# Mutating a minibinder against a DUF4142 protein

The target is a DUF4142 domain-containing protein from Nannocystis pusilla.

Target sequence: MTNDDEIFGVLNIINEEEMKMAEYAKKWAKGTRVKEFAALMITDHGAIKSREHETRDRLGLRQTDSRLRDDIKNDAKQKMEVLEKVDKGDAFDKTYIDMQVDAHAMWINFIDTKLLPHAQMPELRVELNNFRSTLERHYNTAKEIQASLTAPKS

Starting binder sequence: DDSDLSAEEELEFLLSLARALIMLRVRDAFNGIDDEDDEGVAKVKKVIKERFAKLKERGALKSAREFYEYLTRLDRDKSTREAIEELYKEMQ

The predicted pose of the binder on its target:
Amino acid sequence: MTNDDEIFGVLNIINEEEMKMAEYAKKWAKGTRVKEFAALMITDHGAIKSREHETRDRLGLRQTDSRLRDDIKNDAKQKMEVLEKVDKGDAFDKTYIDMQVDAHAMWINFIDTKLLPHAQMPELRVELNNFRSTLERHYNTAKEIQASLTAPKS
Amino acid sequence: DDSDLSAEEELEFLLSLARALIMLRVRDAFNGIDDEDDEGVAKVKKVIKERFAKLKERGALKSAREFYEYLTRLDRDKSTREAIEELYKEMQ
Repeated sequence: MTNDDEIFGVLNIINEEEMKMAEYAKKWAKGTRVKEFAALMITDHGAIKSREHETRDRLGLRQTDSRLRDDIKNDAKQKMEVLEKVDKGDAFDKTYIDMQVDAHAMWINFIDTKLLPHAQMPELRVELNNFRSTLERHYNTAKEIQASLTAPKS
Repeated sequence: DDSDLSAEEELEFLLSLARALIMLRVRDAFNGIDDEDDEGVAKVKKVIKERFAKLKERGALKSAREFYEYLTRLDRDKSTREAIEELYKEMQ
């Protein structure tokens, strides 16, 4: 990762695209737990996006375009298209939750390996650590829901 | 080797492969992996180049201008177009 403006750019797009997918899942998911998880994604990723924006404005920083930001946006659109084609019901819920588990695990790793090591501003490091903490809680919740959707009944 | 595909249909297929390439690049970035070391990236790039070679052999792409006009019309996503453009330039 190159500089703080690019880090802000990728943070913004990750949260924005997650909120779009979560809005869709909140509308169409079958299971109550899955709908509640989607609502949580909207709330928490929205709050993170707002805090990042407030921090950026207070410090006179900006977000900027990057190849990685554009790729993340494209990838998110692809995942959204996959989800839109899945039949509503159990398959939809499983697909959405599997995507959430995978994405949150990768975003935690991304913060640890590419974002935190390159973040210059202390305030950006605080935002990244807050984001990481939130992602960990989301990951654990998504894993619990995933297990409940795939567990054999015994 | 499907001779029934038009140049436009073949370019649509190449754009779908470019989307797969982008997905792999994002996954590699999130995992801290250099995409030059990703065998899956190499395989997708190879297929794209092979299909470009077939299009050129068939005389299906008349000019660079026509190629870029097709890409812009078929897919408005900057990342997808850039991925294909890079590989196309490598084949020139």

Nothing here rests on binding measurements; every structure and effect is a prediction.

## Step 1: R25E/S79H

Binder R25, in helix 1, forms a salt bridge with target D71 and lies near the like-charged R67. Binder S79, in helix 4, rests against target D70 and hydrogen-bonds to D71.

Predicted affinity decreases sharply, so the starting sequence remains the working design. The variant has no reliable pose. Glutamate may repel D71, and histidine may crowd the serine's site.

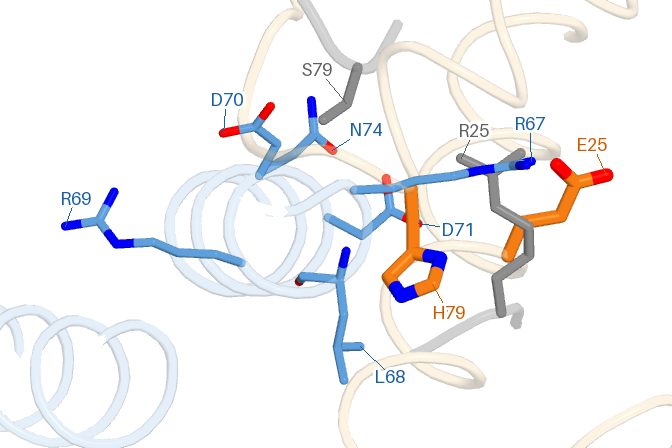
R25E/S79H overlaid on the working design's pose near target R67, D70, D71 and N74, with old side chains gray, new ones orange and target residues blue. These views use one predicted model apiece and draw its polar contacts as dashes; the description keeps to bonds found in a majority of the models.

## Step 2: D1M/A29V

Binder D1, at the N-terminus, makes no lasting target contact. A29, in helix 1, sits against target L68.

The model finds this variant much less likely to bind, and it is dropped. No clear pose emerges. The original contacts offer no explanation, and the two effects cannot be separated.

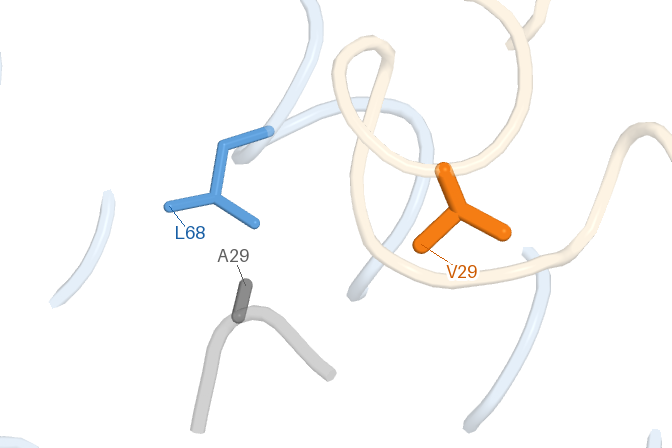
A29V superimposed on the working design's pose beside target L68.

## Step 3: M23Y/V26N

Both sites lie in binder helix 1. M23 only grazes target D75, Q78 and K79, while V26 nestles against D71, I72 and D75.

The modelled interaction gets far weaker, and neither mutation is kept. The binder cannot be placed with confidence. Tyrosine may be too bulky, or polar asparagine a poor partner for the target's hydrophobic I72.

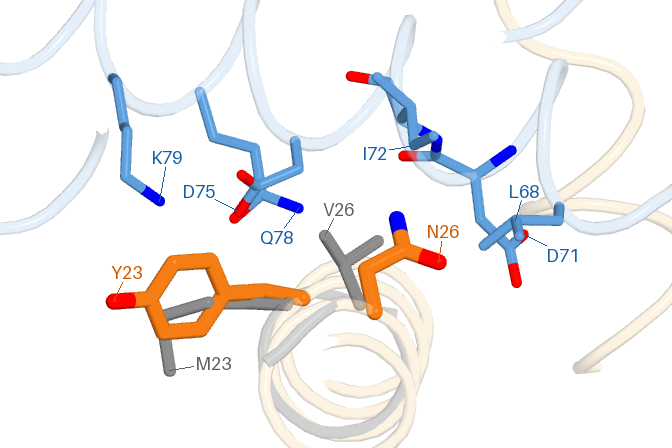
M23Y/V26N overlaid on the working design's pose near target D71, I72, D75, Q78 and K79.

## Step 4: R25K/A29E

These mutations replace the binder arginine paired with target D71 and the alanine touching target L68.

The pair is predicted to impair binding severely and is discarded. No dependable complex results. Lysine preserves the positive charge, so the likelier problem is glutamate, whose charge is costly to bury against a leucine.

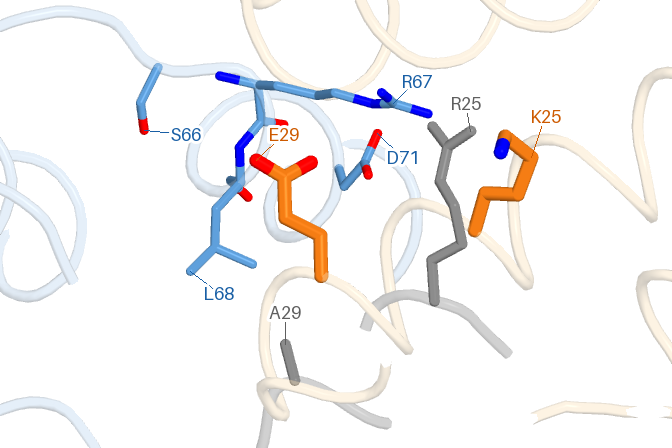
R25K/A29E placed on the working design's pose near target R67, L68 and D71.

## Step 5: F30M/A83I

Binder F30, in helix 1, contacts a hydrophobic patch of target I14, I72, M106, W107 and F110. Its backbone hydrogen-bonds to N109 and F110. Binder A83, in helix 4, has no persistent target contact.

Predicted affinity decreases, and the working design stands. M30 keeps most of the patch but loses I14 and the backbone bonds, while I83 stays out of contact. Binder N31 gains a hydrogen bond to target N109, but binder V26, S79 and T80 lose contacts with target D75, D70 and N74, respectively. These scattered losses suggest a shift in how the binder sits, which either mutation could cause.

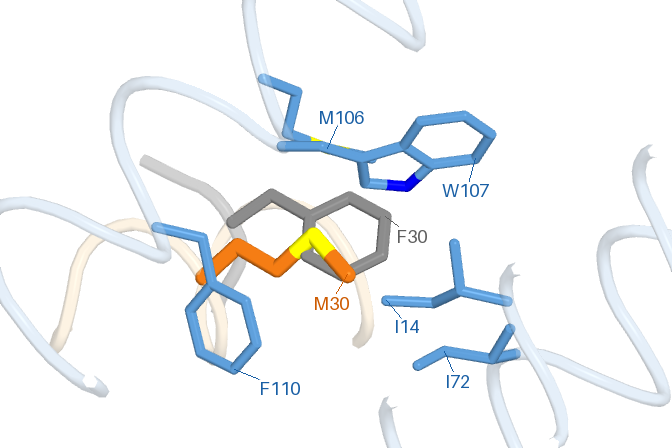
F30M among target I14, I72, M106, W107 and F110.

## Step 6: I22N/R27M

In binder helix 1, I22 lies against target D71 and N74, and R27 leans on target M106.

By the model, binding becomes much less likely, so both are set aside. The pose is uncertain. Asparagine may give up useful nonpolar packing, while methionine removes a positive charge near the target's acidic D102.

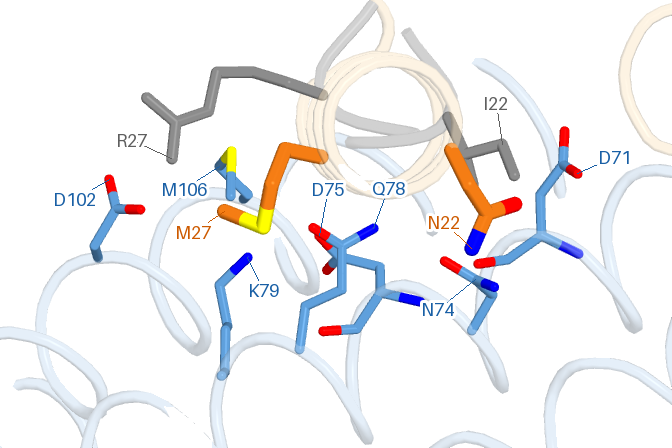
I22N/R27M overlaid on the working design's pose near target D71, N74, D102 and M106.

## Step 7: D77G/S79T

Binder D77, in the loop before helix 4, hydrogen-bonds to target N74 and forms a salt bridge with target K77. Binder S79 touches target D70 and bonds to D71.

A large decrease in predicted affinity rules the pair out. There is no trustworthy pose. Glycine removes the side chain behind both loop contacts, and threonine, despite keeping a hydroxyl, adds a methyl group that may not fit.

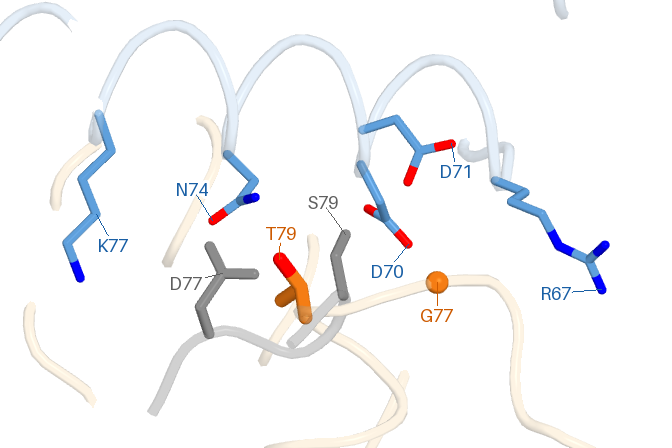
D77G/S79T near target D70, D71, N74 and K77.

## Step 8: R19L/K78D

Binder R19, in helix 1, lies along target Q78, bonds to it through its backbone and forms a salt bridge with E81. Binder K78, in helix 4, pairs with target D70.

The modelled interaction weakens greatly, and the working design is unchanged. No convincing complex is found. Neither replacement can keep its salt bridge, and aspartate probably repels D70.

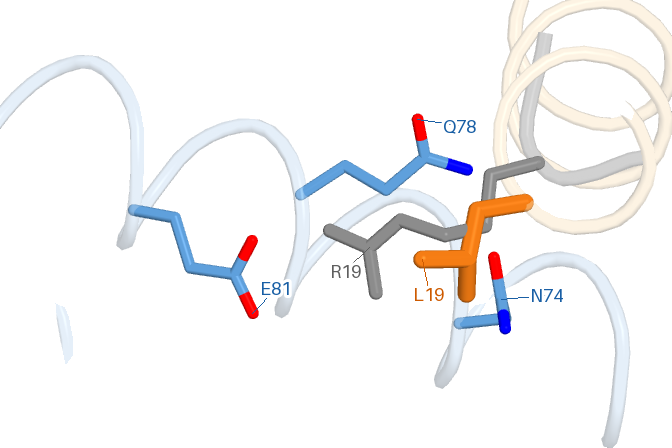
R19L superimposed on the working design's pose near target N74, Q78 and E81.

## Step 9: M23S/A29V

Binder M23 brushes target D75, Q78 and K79, and binder A29 touches target L68.

This combination is predicted to improve binding and becomes the working design. S23 hydrogen-bonds to target D75, and V29 reaches F110 as well as L68, although binder R25 loses its salt bridge with D71. A small hydroxyl seems to suit the acidic neighbor, and valine plausibly fills more hydrophobic space. Since A29V also appeared in step 2, its effect may depend on the accompanying mutation; neither change here can take sole credit.

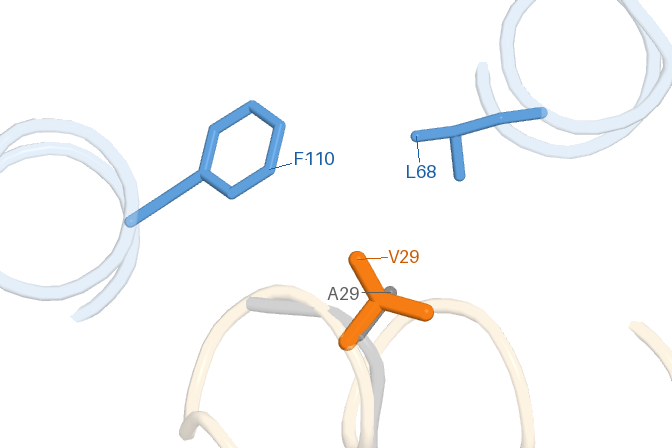
A29V beside target L68 and F110.

## Step 10: F30M/E82D

Binder F30 occupies the target's hydrophobic patch around W107. Binder E82, in helix 4, has only marginal contact with target R67.

Predicted affinity is essentially unchanged, and the pair is not adopted. M30 loses target I14 but retains I72, M106, W107, F110 and both backbone bonds. D82 still only skims R67. Flexible, nonpolar methionine appears able to stand in for the aromatic ring.

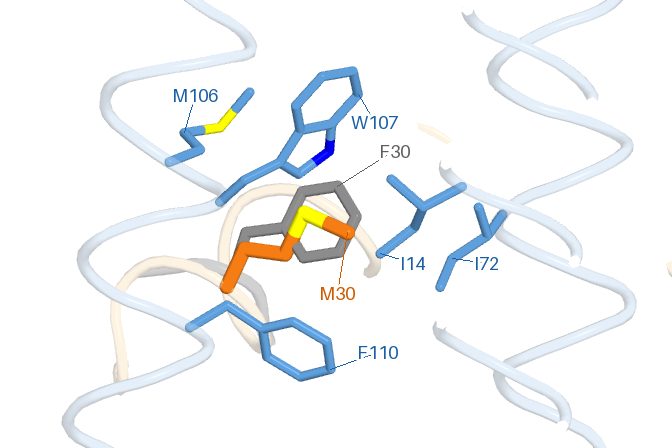
F30M against target I14, I72, M106, W107 and F110.

## Step 11: G32T/E86D

Binder G32, in the loop after helix 1, lightly touches target N109, T113 and K114. Binder E86, in helix 4, forms a salt bridge with target R67.

The variant is far less likely to bind, by the model, and is rejected. Its placement is unresolved. Threonine may strain a turn that suits glycine, or the shorter aspartate may fall short of R67.

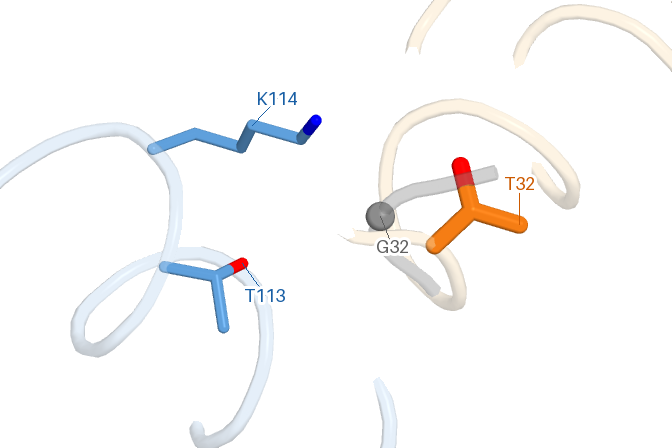
G32T beside target T113 and K114.

## Step 12: V26L/V29R

Binder V26 fits against target D71, I72 and D75, and binder V29 against target L68 and F110.

Predicted affinity drops steeply, so both valines stay. The model settles on no firm pose. Leucine may overfill its site, and arginine brings bulk and charge to a hydrophobic surface.

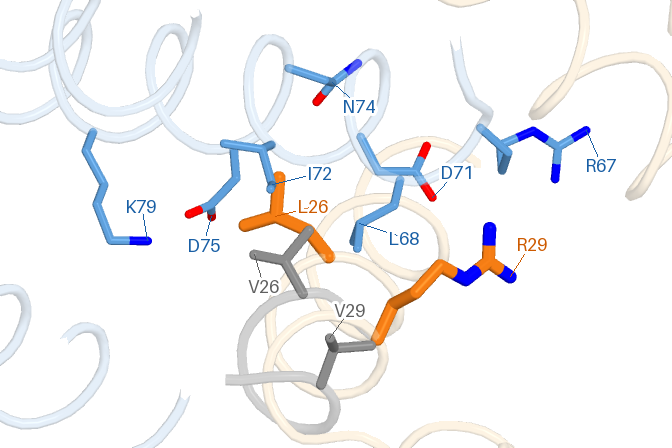
V26L/V29R overlaid on the working design's pose near target L68, D71, I72 and D75.

## Step 13: I22M/E82R

Binder I22 rests on target D71 and N74, while binder E82 is at the fringe of target R67.

These mutations are predicted to impair binding greatly and are not carried forward. M22 keeps the same partners. R82 lies against target R67, bonds to the backbone of S66 and pairs with D70, and binder S23 gains a bond to Q78. However, binder F30, D77 and S79 lose their hydrogen bonds to target F110, N74 and D71, respectively. The new contacts may pull the binder away from a better arrangement.

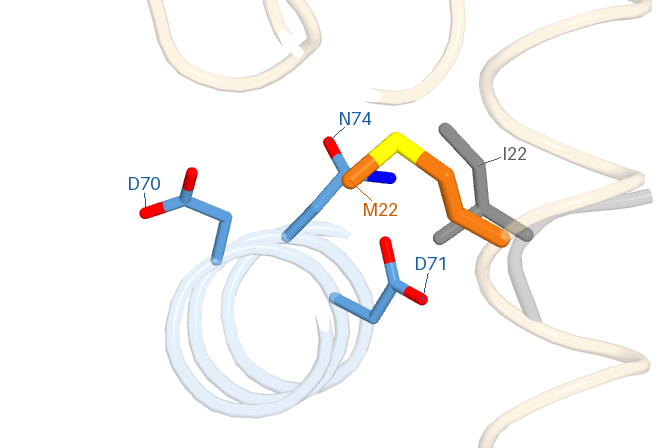
I22M near target D70, D71 and N74.

## Step 14: S23D/E86D

Binder S23 hydrogen-bonds to target D75, and binder E86 pairs with target R67.

The modelled interaction becomes much weaker, and the working design holds. No credible pose remains. Aspartate at 23 would face another acid. E86D also featured in step 11, which casts suspicion on the shorter side chain without isolating its effect.

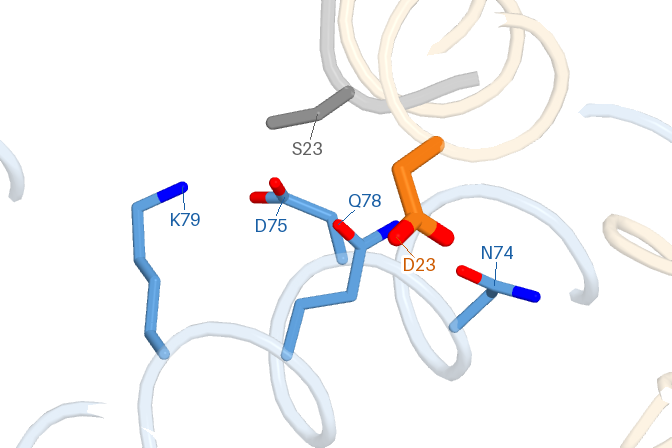
S23D placed on the working design's pose near target N74, D75, Q78 and K79.

## Step 15: R19A/E86K

Binder R19 engages target Q78 and E81, while binder E86 supplies the salt bridge to target R67.

Binding is much less likely in the model, so neither mutation is retained. The complex is poorly defined. Alanine cannot reach E81, and lysine would replace attraction to R67 with repulsion.

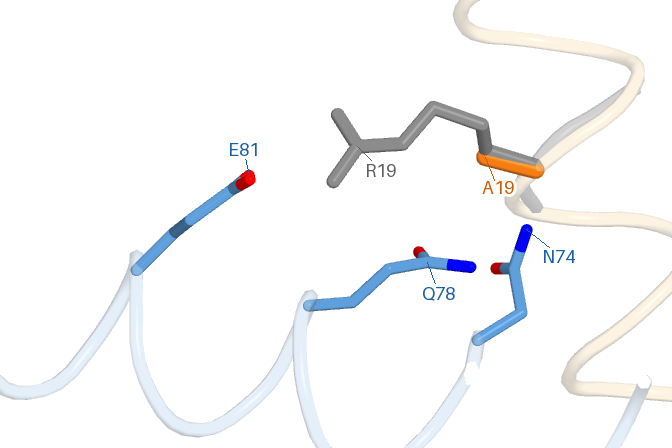
R19A overlaid on the working design's pose near target N74, Q78 and E81.

## Step 16: R19Q/D77Q

Binder R19 contacts target Q78 and pairs with E81. In the working design, binder D77 hydrogen-bonds to target N74.

Predicted affinity decreases, and the variant is set aside. Q19 still touches Q78 but loses the backbone bond and salt bridge, while Q77 leaves N74 for E81. Binder S79 and T80 lose their bonds to target D71 and N74. New contacts from binder I22, S23 and D34 to target D75, Q78 and K114, respectively, apparently fail to compensate for the disrupted polar network.

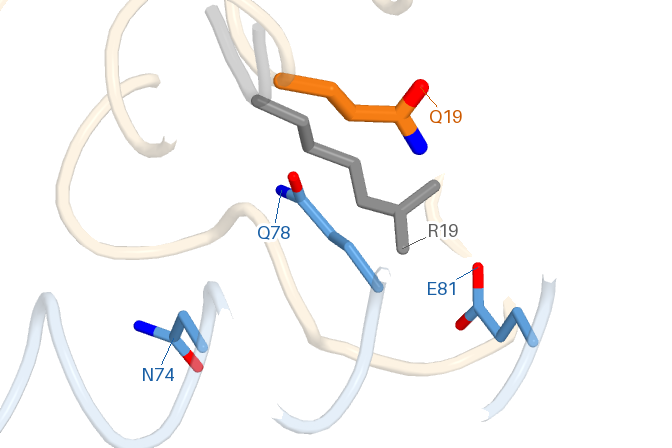
R19Q near target N74, Q78 and E81.

## Step 17: S16E/F30M

Binder S16, in helix 1, has no stable target contact. Binder F30 sits in the target's hydrophobic patch, with backbone bonds to N109 and F110.

The modelled interaction gets stronger, making this the new working design. E16 stays clear of the target, and M30 keeps both backbone bonds and all of the patch except I14. These contacts do not explain the gain. Glutamate might stabilize the helix, but F30M has given a different outcome with each partner, so the credit belongs to the pair.

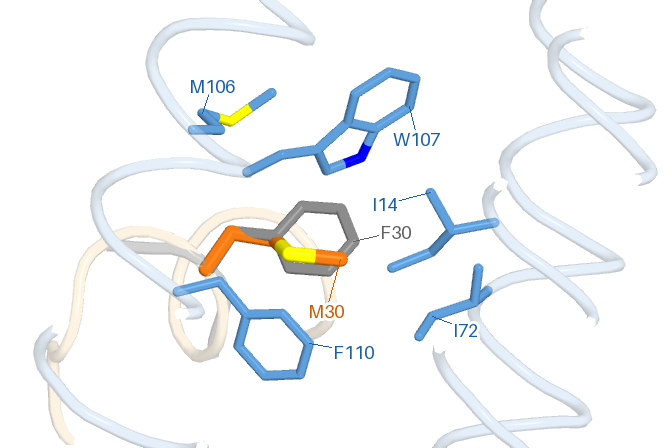
F30M within the patch of target I14, I72, M106, W107 and F110.

## Step 18: K78R/S79D

Binder K78 forms a salt bridge with target D70. Binder S79 now touches target D70 and N74 and hydrogen-bonds to D71.

The pair is predicted to impair binding heavily and is dropped. No reliable pose is obtained. Arginine conserves the charge, so suspicion falls mainly on aspartate, placed beside two target acids.

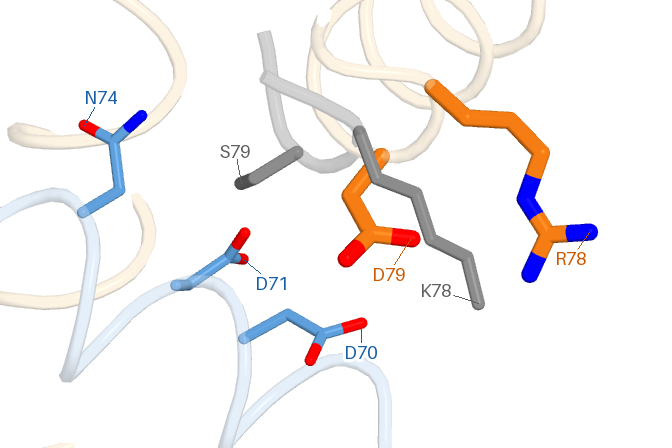
K78R/S79D superimposed on the working design's pose near target D70, D71 and N74.

## The final design

The best design comes from step 17 and carries S16E/M23S/A29V/F30M. It has a confidently modelled interface and is predicted to bind better than the starting sequence.

Final binder sequence: DDSDLSAEEELEFLLELARALISLRVRDVMNGIDDEDDEGVAKVKKVIKERFAKLKERGALKSAREFYEYLTRLDRDKSTREAIEELYKEMQ

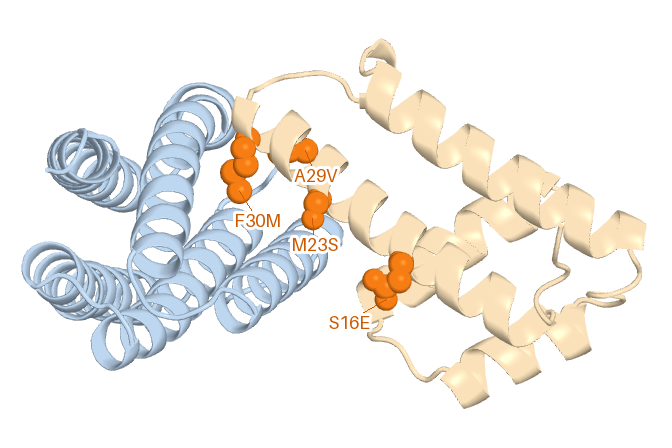
The final complex, with the target pale blue, the binder pale orange and the side chains that differ from the start as orange spheres.

## What this target wants from a binder

Because mutations came in pairs, preferences at single positions are inferences.

The predictions favor nonpolar side chains on binder helix 1: isoleucine at 22 against target D71 and N74, valine at 26 against I72, valine at 29 against L68 and F110, and methionine or phenylalanine at 30 against I72, M106, W107 and F110. The backbone at 30 also bonds to target N109 and F110.

Around this core, they favor small hydroxyl groups facing acids, with binder S23 at target D75 and binder S79 at target D71. Binder D77 and T80 hydrogen-bond to target N74. Complementary charges complete the interface: binder R19, R27 and K78 meet target E81, D102 and D70, respectively, and binder E82 and E86 meet target R67.

The predictions argue against charge at binder position 29, a polar or larger residue at 26, acids or bulk at 23 and 79, and shortening or reversing the side chains that form salt bridges. Extra contacts deserve particular caution when they come at the cost of the hydrogen bonds to target D71 and N74.